# Substitutions in a nanobody modelled against Imm1

The starting design was a nanobody (VHH) modelled against a largely helical face of the immunity protein Imm1. Every structure and outcome described here was computed, and none was measured.

Target sequence: MSYDLAVWEGDHPVDDKDARRTFRVLCDRYVNTEVEHPPTERIAAYVAALLERWCDLTEDVDETSPWSTGPLIGEASGPFVYFPMQWSRAEEASAYAATLADSMGLVCFDPQQNRLRP

Starting nanobody: QWQLVESGGGLVQAGGSLRLSCTASGFTLSGATSAWYRQTAGNEREWVAFILTSGSTTYAKSVKGRFTISRDNAKNTVYLQMNSLKPEDTAVYYCATLGETSSGTLEMHWGQGTPVTVSS

This is the structural model for those sequences.
């Protein structure tokens, strides 16, 4: 079981309902597709910043990383990254990821809580 | 004040190699994430590779196994070694660093770009 966050580049949604609608559109466009979309410059930078805090799963010899997939950049598509964390680590990791997204002018949506973060 | 200067671009035949360099002045590369991006006319910049402060590297699928990013802290320089070049690697290559502002936000800093042309 994993805890997921969605982070994207774009206009800030007006509320959680608008964010959920946008999340579904972005999943259809960038996740539920056969077309490959290289990450945008800002999304790639966001992923790099996450990996500066905790190493990628592919390099996690001491089992200290909260990411439940690797390489993490593989979850990024265009202006959108939708990535899983280990449930036991998710409180700390999701809080950090959400604050980082905000500091980079990115939108962060939590599908488990159905709300924008922070 | 802060500068990134790329060099090493040029014309090369398919299958050949080039090494790009990006030298920083006014700040230290060892404390920042560094990356290479590339851009063709009429398209957005495409991420190529990044190297973290730890030295950890990650590559785009299109270049993995052919390109190597590295950093020489003593020379304050990041490199992109490009082997087995293909015509589709033709682009302007940009060095970038991700740095924290005084307000705690993260910003990308860009070099001027160095053109690479791979002929068939």
């Amino acid at each position: 079981m994993s805890y997921d966050l969605a982070v994207w580049e774009g206009d800030h949604p007006v509320d959680d309902k608008d964010a959920r609608r946008t999340f579904r559109v972005l999943c259809d466009r960038y996740v539920n597709t056969e077309v490959e979309h290289p990450p945008t410059e800002r999304i790639a930078a966001y992923v790099a910043a996450l990996l500066e805090r905790w190493c990628d799963l592919t390099e996690d010899v001491d089992e200290t990383s909260p990411w439940s997939t690797g390489p993490l950049i593989g979850e990024a598509s265009g202006p959108f990254v939708y990535f899983p964390m280990q449930w036991s680590r998710a409180e700390e990791a999701s809080a950090y990821a959400a604050t980082l997204a905000d500091s980079m002018g990115l939108v962060c949506f939590d599908p488990q809580q159905n709300r924008l973060r922070p | 004040q802060w500068q990134l200067v790329e060099s090493g671009g040029g014309l090369v035949q398919a299958g050949g190699s080039l090494r790009l360099s990006c030298t920083a002045s006014g700040f230290t590369l060892s404390g920042a994430t560094s990356a290479w991006y590339r851009q063709t006319a009429g398209n957005e910049r495409e991420w190529v590779a990044f190297i973290l402060t730890s030295g950890s590297t990650t590559y785009a699928k299109s270049v993995k196994g052919r390109f190597t990013i590295s950093r020489d802290n003593a020379k304050n320089t990041v490199y992109l070694q490009m082997n087995s070049l293909k015509p589709e690697d033709t682009a302007v290559y940009y060095c970038a660093t991700l740095g924290e502002t005084s307000s705690g936000t993260l910003e990308m800093h860009w070099g001027q770009g160095t053109p690479v042309t791979v002929s068939s």

Numbering is sequential along each chain and follows no antibody scheme. The binder's Thr33 (CDR1) and Thr53 (CDR2) hydrogen-bonded to target Glu52. Also in CDR2, Phe50 and Leu52 lay against target Ala48 and Leu51, Ser56 hydrogen-bonded to Glu59, and Thr58 touched Ile73. From CDR3, Leu98 and Met108 met target Ala45, while Thr105 and Leu106 rested on Ser103 and Met104, respectively. In the framework, Trp47 covered target Pro39, Ala44 and Ile73, and Tyr37 and Trp110 sat against Glu41, with Tyr37 also hydrogen-bonding to its backbone.

Each mutant was made from the running best, initially this design, and compared with it.

## Thr53Arg

Predicted affinity fell with Thr53Arg in CDR2. The threonine had lain against target Glu52 and hydrogen-bonded to it through both backbone and side chain. Arginine could in principle pair with a glutamate, but the mutant could not be placed reliably, so its contacts remained unknown.

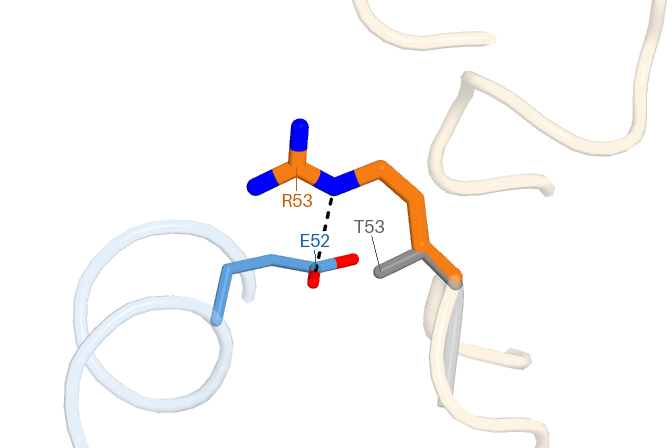
Thr53Arg beside target Glu52, with the old side chain in gray, the new one in orange and target residues in blue. Throughout, dashed lines are the polar contacts of just the one model drawn; the discussion ignores those that don't recur across predictions.

## Leu52Lys

Leu52Lys, also in CDR2, was computed to be strongly unfavorable. The leucine had covered Ala48, Leu51 and Glu52 on a target helix. No dependable pose emerged for lysine, whose charge may have been costly on the nonpolar part of that patch.

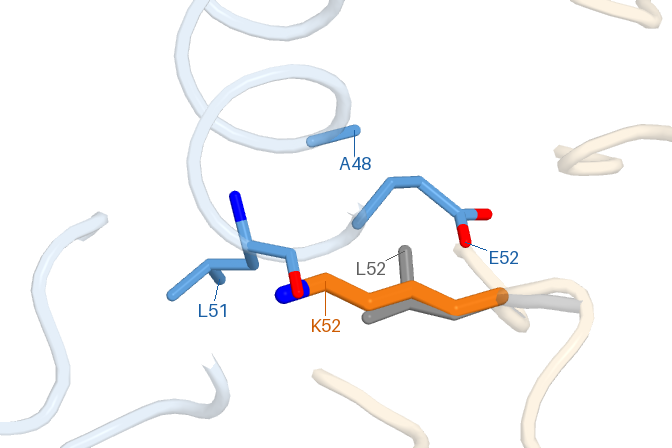
Leu52Lys laid onto the earlier design's pose, with target Ala48, Leu51 and Glu52.

## Thr33Asn

The CDR1 substitution Thr33Asn was expected to hurt badly. Threonine had hydrogen-bonded to target Glu52, whereas the mutant's placement was uncertain. Asparagine can also donate hydrogen bonds, which suggested that the reach and shape of the donor mattered here.

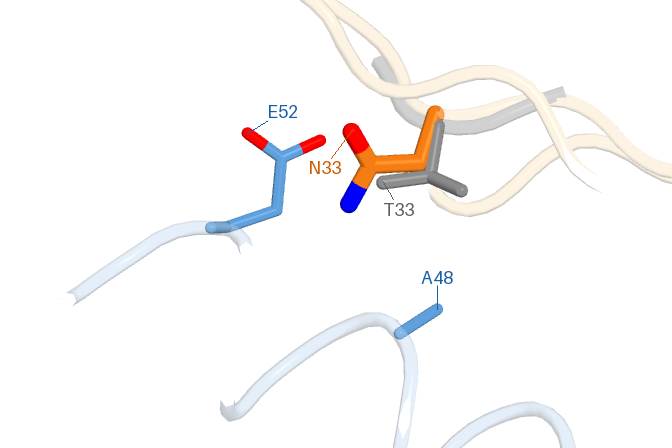
Thr33Asn superposed on the earlier pose, near target Ala48 and Glu52.

## Leu52Ile

With Leu52Ile, predicted affinity fell sharply. Leucine's fit against target Ala48, Leu51 and Glu52 gave way to a poorly defined complex. Isoleucine is about as large and as hydrophobic but branches closer to the backbone, so shape was the likely problem.

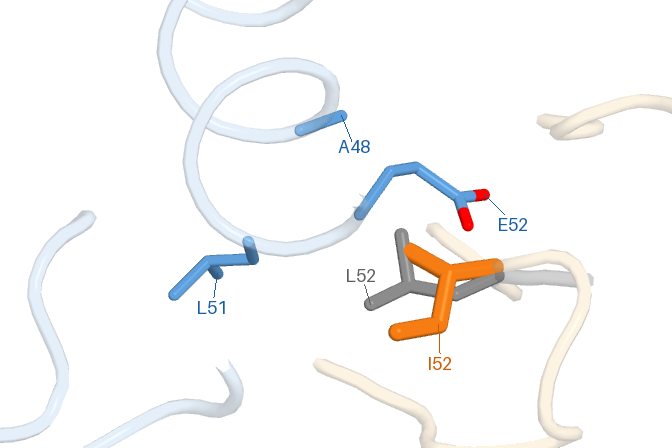
Leu52Ile overlaid on the earlier pose, with target Ala48, Leu51 and Glu52.

## Phe50Leu

Phe50Leu in CDR2 brought a large fall in predicted affinity. The ring had rested on target Ala48 and Leu51, and without it no trustworthy pose was obtained. Leucine kept the nonpolar character but may have been too small to fill the same space.

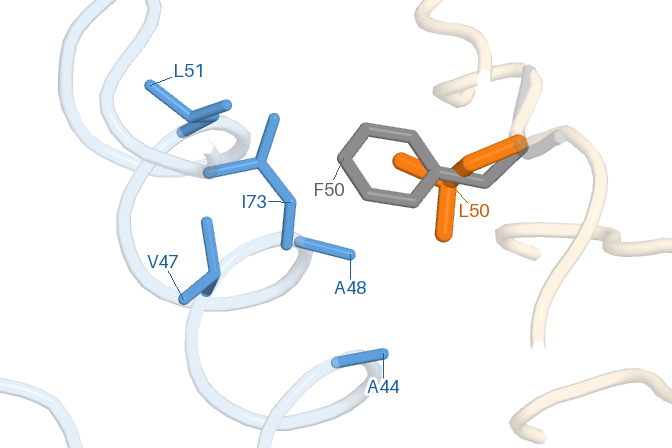
Phe50Leu laid onto the earlier pose, among target Ala44, Val47, Ala48, Leu51 and Ile73.

## Leu52Tyr

The Leu52Tyr mutant was computed to be highly unfavorable. Its placement was too uncertain to show what replaced leucine's contacts with target Ala48, Leu51 and Glu52. A bulky, rigid ring plausibly did not fit against this stretch of helix.

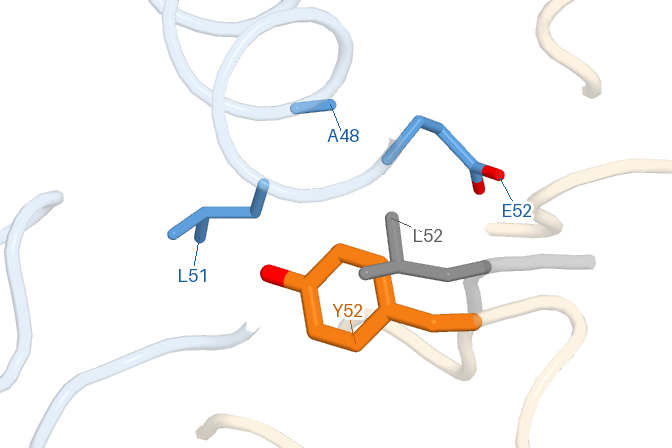
Leu52Tyr with target Ala48, Leu51 and Glu52.

## Ser56Gly

Ser56Gly in CDR2 was expected to hurt. Serine had hydrogen-bonded to Glu59 in a target loop, and glycine only grazed that residue. Loss of the hydroxyl was the simplest explanation, though added backbone flexibility could have contributed.

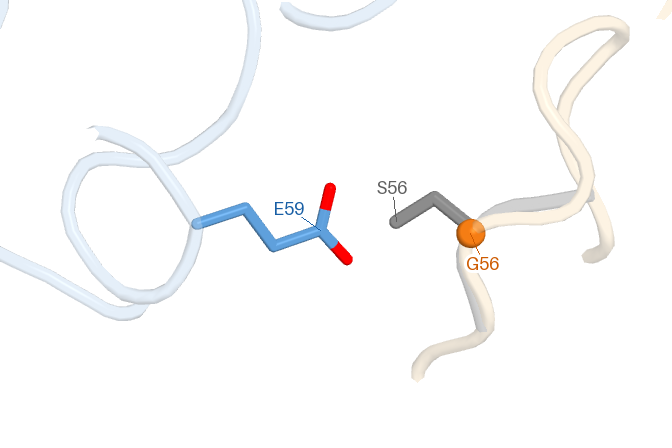
Ser56Gly beside target Glu59.

## Leu52Ser

Predicted affinity fell for Leu52Ser. The binder adopted a different pose, in which serine hydrogen-bonded to target Glu52 and leucine's packing against Ala48, Leu51 and Glu52 was gone. The new polar contact apparently did not repay the lost nonpolar surface.

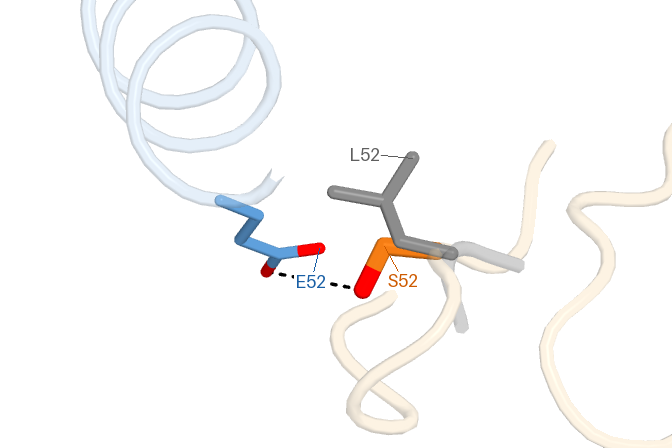
Leu52Ser near target Glu52, with the old binder laid onto the new pose.

## Thr53Tyr

Thr53Tyr was expected to hurt severely. Threonine had engaged target Glu52 at close range, but the mutant had no convincing pose. Tyrosine carries its hydroxyl much farther from the backbone, probably too far to reproduce that arrangement.

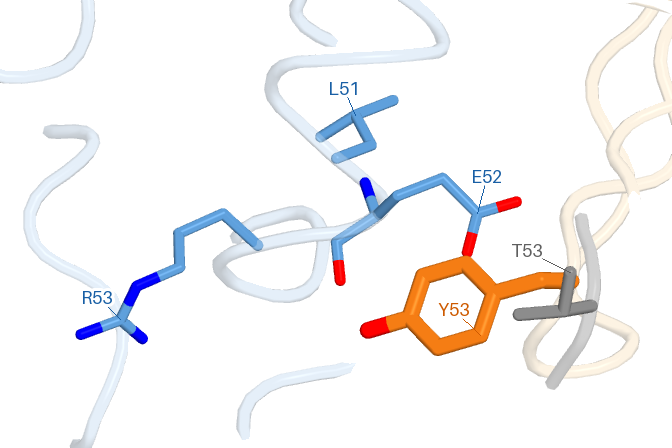
Thr53Tyr superposed on the earlier pose, with target Leu51, Glu52 and Arg53.

## Phe50Tyr

Adding a ring hydroxyl through Phe50Tyr was computed to be unfavorable, and the starting design remained the running best. Tyrosine lay against target Ala48 and Leu51 just as phenylalanine had, so the contacts did not explain the result. One possibility was the cost of burying a polar group without a partner.

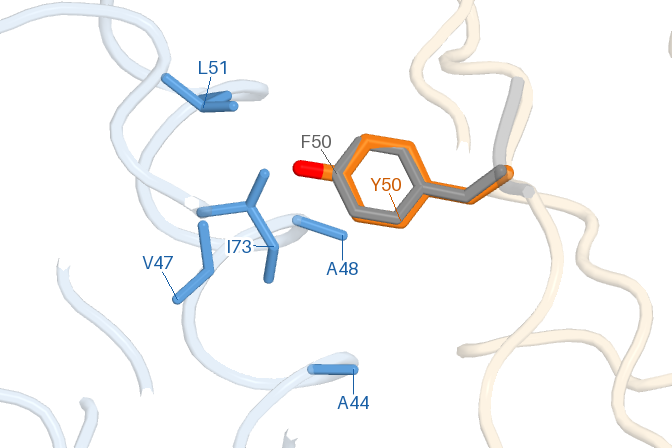
Phe50Tyr among target Ala44, Val47, Ala48, Leu51 and Ile73.

## Leu106Phe

Predicted affinity rose with Leu106Phe in CDR3. Leucine had touched only target Met104, whereas phenylalanine kept that contact and also reached target Ala49 and Leu100. The larger ring presumably covered this nonpolar helical surface more fully. The mutant became the running best.

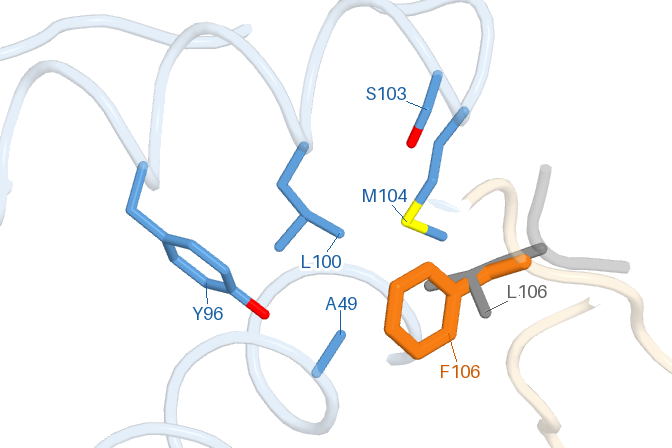
Leu106Phe with target Ala49, Tyr96, Leu100, Ser103 and Met104.

## Glu100Leu

Glu100Leu in CDR3 was computed to be favorable and was carried forward with Leu106Phe. The binder's glutamate had made no consistent contact, while the new leucine settled against the target's own Leu100. Replacing a charge with a hydrocarbon chain likely suited that nonpolar neighbor.

Nearby packing shifted too. Binder Met108 regained its contact with target Ala45, while binder Leu98 lost one with target Ala49 and binder Phe106 left target Leu100.

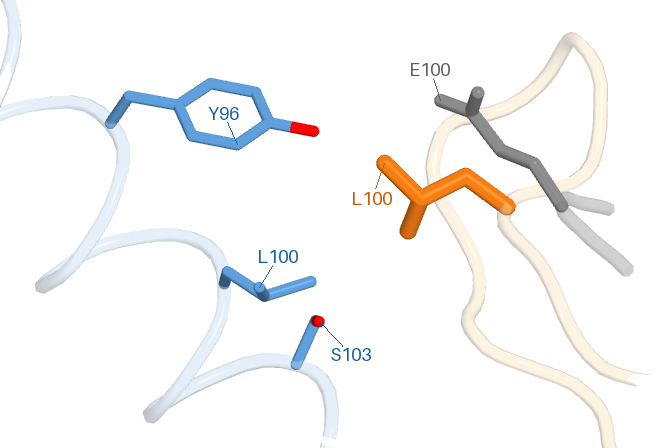
Binder Glu100Leu near the target's Tyr96, Leu100 and Ser103.

## Thr53Arg on Glu100Leu/Leu106Phe

Made on this background, Thr53Arg caused a steep fall in predicted affinity. Arginine kept the backbone hydrogen bond and the packing with target Glu52, but exchanged threonine's side-chain hydrogen bond for a salt bridge. Charge pairing through a long, flexible side chain seemed a poor replacement for the compact hydroxyl contact.

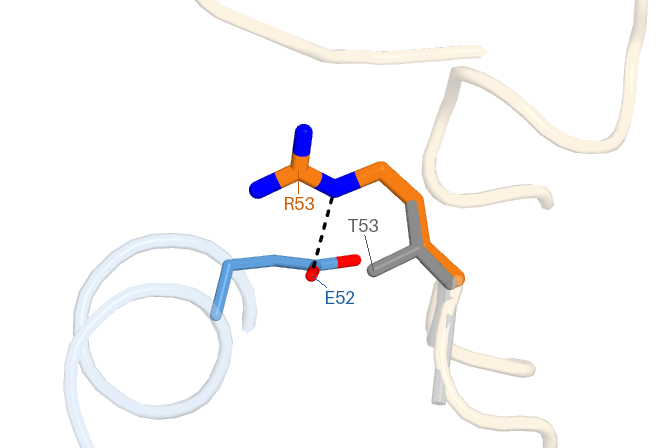
Thr53Arg next to target Glu52.

## Thr33Arg

Thr33Arg was computed to be very unfavorable. Threonine's hydrogen bond to target Glu52 was removed, and the complex was too ill-defined to show any replacement. As with asparagine, a longer side chain may have been unable to present its donor in the same spot.

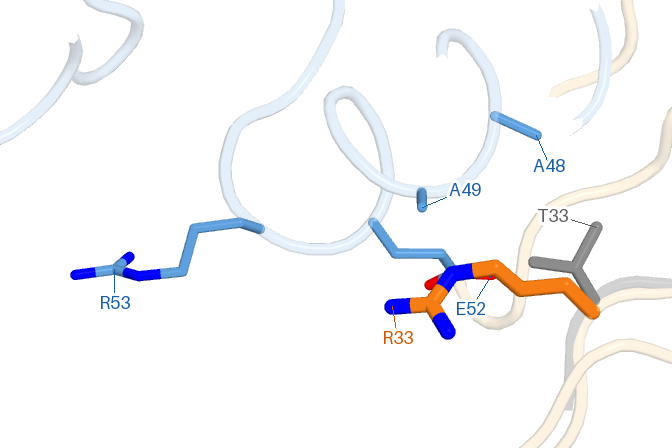
Thr33Arg overlaid on the earlier pose, with target Ala48, Ala49, Glu52 and Arg53.

## Ser56Tyr

For Ser56Tyr, predicted affinity fell a long way. Tyrosine gave up serine's hydrogen bond to target Glu59, bonded instead to target Asp56 and Thr58, and leaned on Asp56 and Glu59. Elsewhere, binder Phe50 traded target Leu51 for Ala44, binder Thr58 lost target Ile73, and the Leu100 residues of the two chains parted. The ring's new contacts appeared to come at the expense of the wider fit.

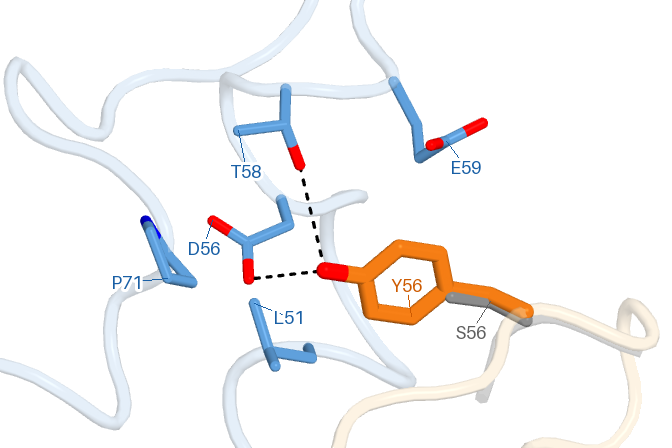
Ser56Tyr with target Leu51, Asp56, Thr58, Glu59 and Pro71.

## Thr53Lys

Thr53Lys was expected to hurt greatly. Lysine still lay against target Glu52 and kept the backbone hydrogen bond, but the side-chain hydrogen bond disappeared and no salt bridge formed. This again pointed to threonine's short hydroxyl as the valuable feature.

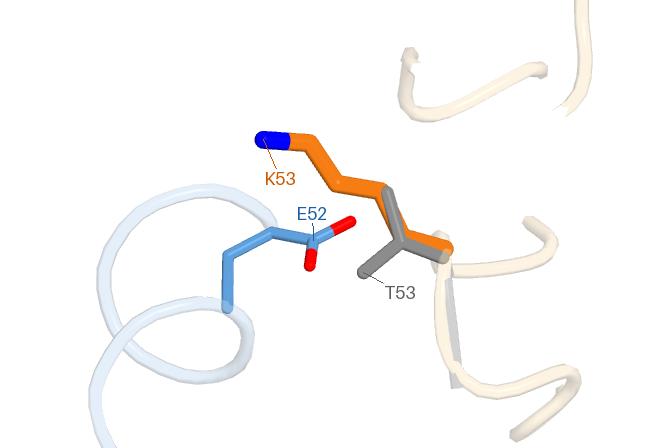
Thr53Lys beside target Glu52.

## Leu98Phe

The CDR3 substitution Leu98Phe was expected to help, and it joined Glu100Leu/Leu106Phe in the running best. Leucine had contacted target Ala45, while phenylalanine spanned Ala45 and Ala48. Alanines about a helical turn apart offer a shallow nonpolar surface, which probably suited a flat ring. Binder Phe106 also gained target Ser103, and binder Met108 lost Ala45.

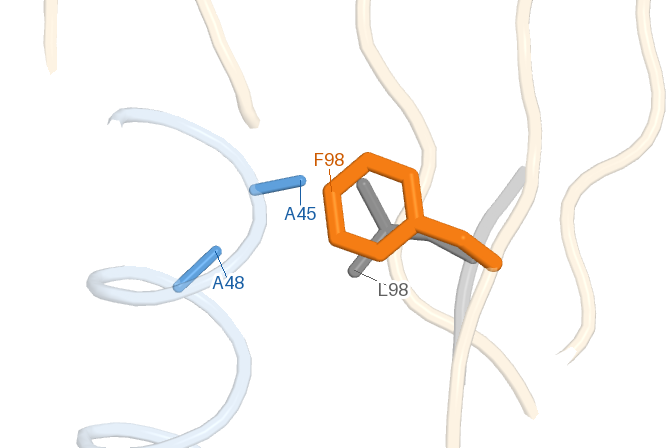
Leu98Phe with target Ala45 and Ala48.

## Phe106Tyr

Predicted affinity fell with Phe106Tyr, so phenylalanine was retained. It had touched target Ser103 and Met104, whereas tyrosine held only Met104. Binder Leu100 also lost a contact that it made with target Tyr96 in the running best. Accommodating the hydroxyl may have loosened the seating of CDR3.

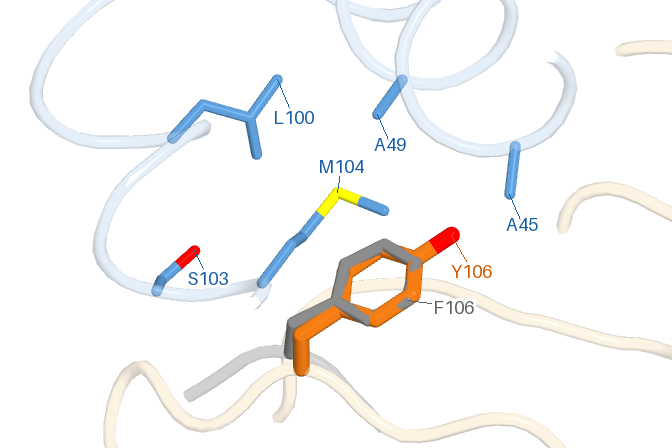
Phe106Tyr among target Ala45, Ala49, Leu100, Ser103 and Met104.

## Phe98Ile

Phe98Ile was computed to be unfavorable and was not kept. Isoleucine touched target Ala45 but no longer reached Ala48. Binder Phe106 exchanged target Ser103 for Ala45, and binder Leu100 lost target Tyr96. Like leucine before it, isoleucine seemed too small to bridge the two alanines.

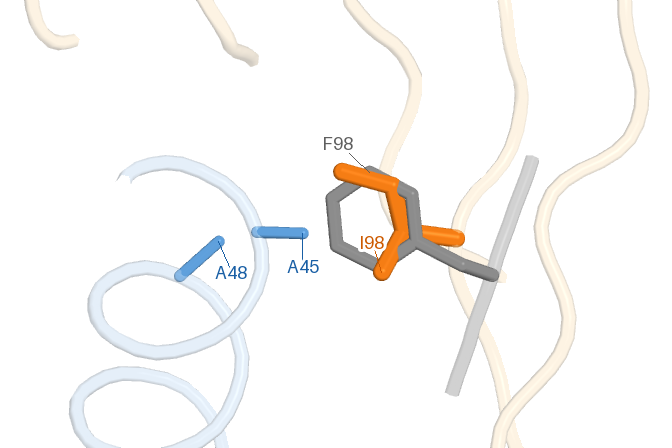
Phe98Ile with target Ala45 and Ala48.

## Leu98Phe/Glu100Leu/Leu106Phe

The best design overall was Leu98Phe/Glu100Leu/Leu106Phe, with predicted affinity far above that of the start and a confidently modelled interface.

Final nanobody: QWQLVESGGGLVQAGGSLRLSCTASGFTLSGATSAWYRQTAGNEREWVAFILTSGSTTYAKSVKGRFTISRDNAKNTVYLQMNSLKPEDTAVYYCATFGLTSSGTFEMHWGQGTPVTVSS

All three substitutions lay in CDR3. Phe98 covered target Ala45 and Ala48, binder Leu100 met target Tyr96 and Leu100, and Phe106 rested on target Ser103 and Met104. The starting contacts of CDR1, CDR2 and the framework persisted, and framework Lys61, though never substituted, formed a salt bridge with target Glu36.

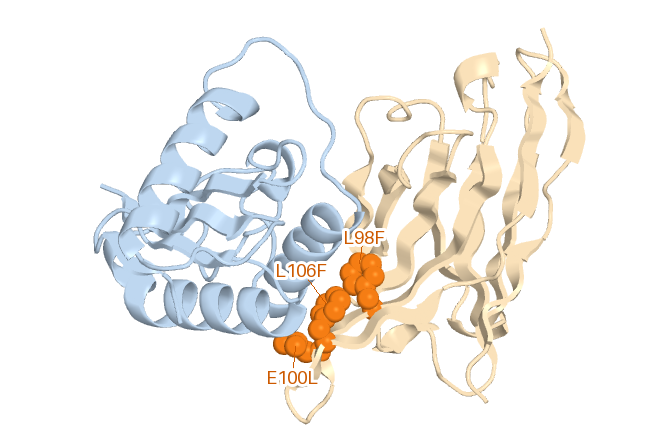
The whole final complex, with the target in pale blue, the binder in pale orange and the side chains that differ from the start as orange spheres.

## What Imm1 wants from a binder

The predictions favored short hydroxyl side chains facing the target's glutamates: binder Thr33 and Thr53 at Glu52, and Ser56 at Glu59. Over target Ala48 and Leu51, they favored the particular nonpolar shapes of binder Phe50 and Leu52, which outranked every replacement tried. Framework Tyr37, Trp47 and Trp110 also lined the interface, but their preferences went untested.

In CDR3, the predictions favored broader hydrophobic cover of the target's helices, with phenylalanine at binder positions 98 and 106 and leucine in place of glutamate at 100.

They argued against putting arginine or lysine near target Glu52 simply for its charge, since predicted affinity fell even when a salt bridge formed. They also disfavored tyrosine at binder positions 50, 52, 53, 56 and 106, smaller aliphatic residues in place of the phenylalanines, and glycine at 56. Even swaps as mild as Leu52Ile and Thr33Asn were computed to be very costly, which suggested that a side chain on this surface had to match in shape as well as in chemistry.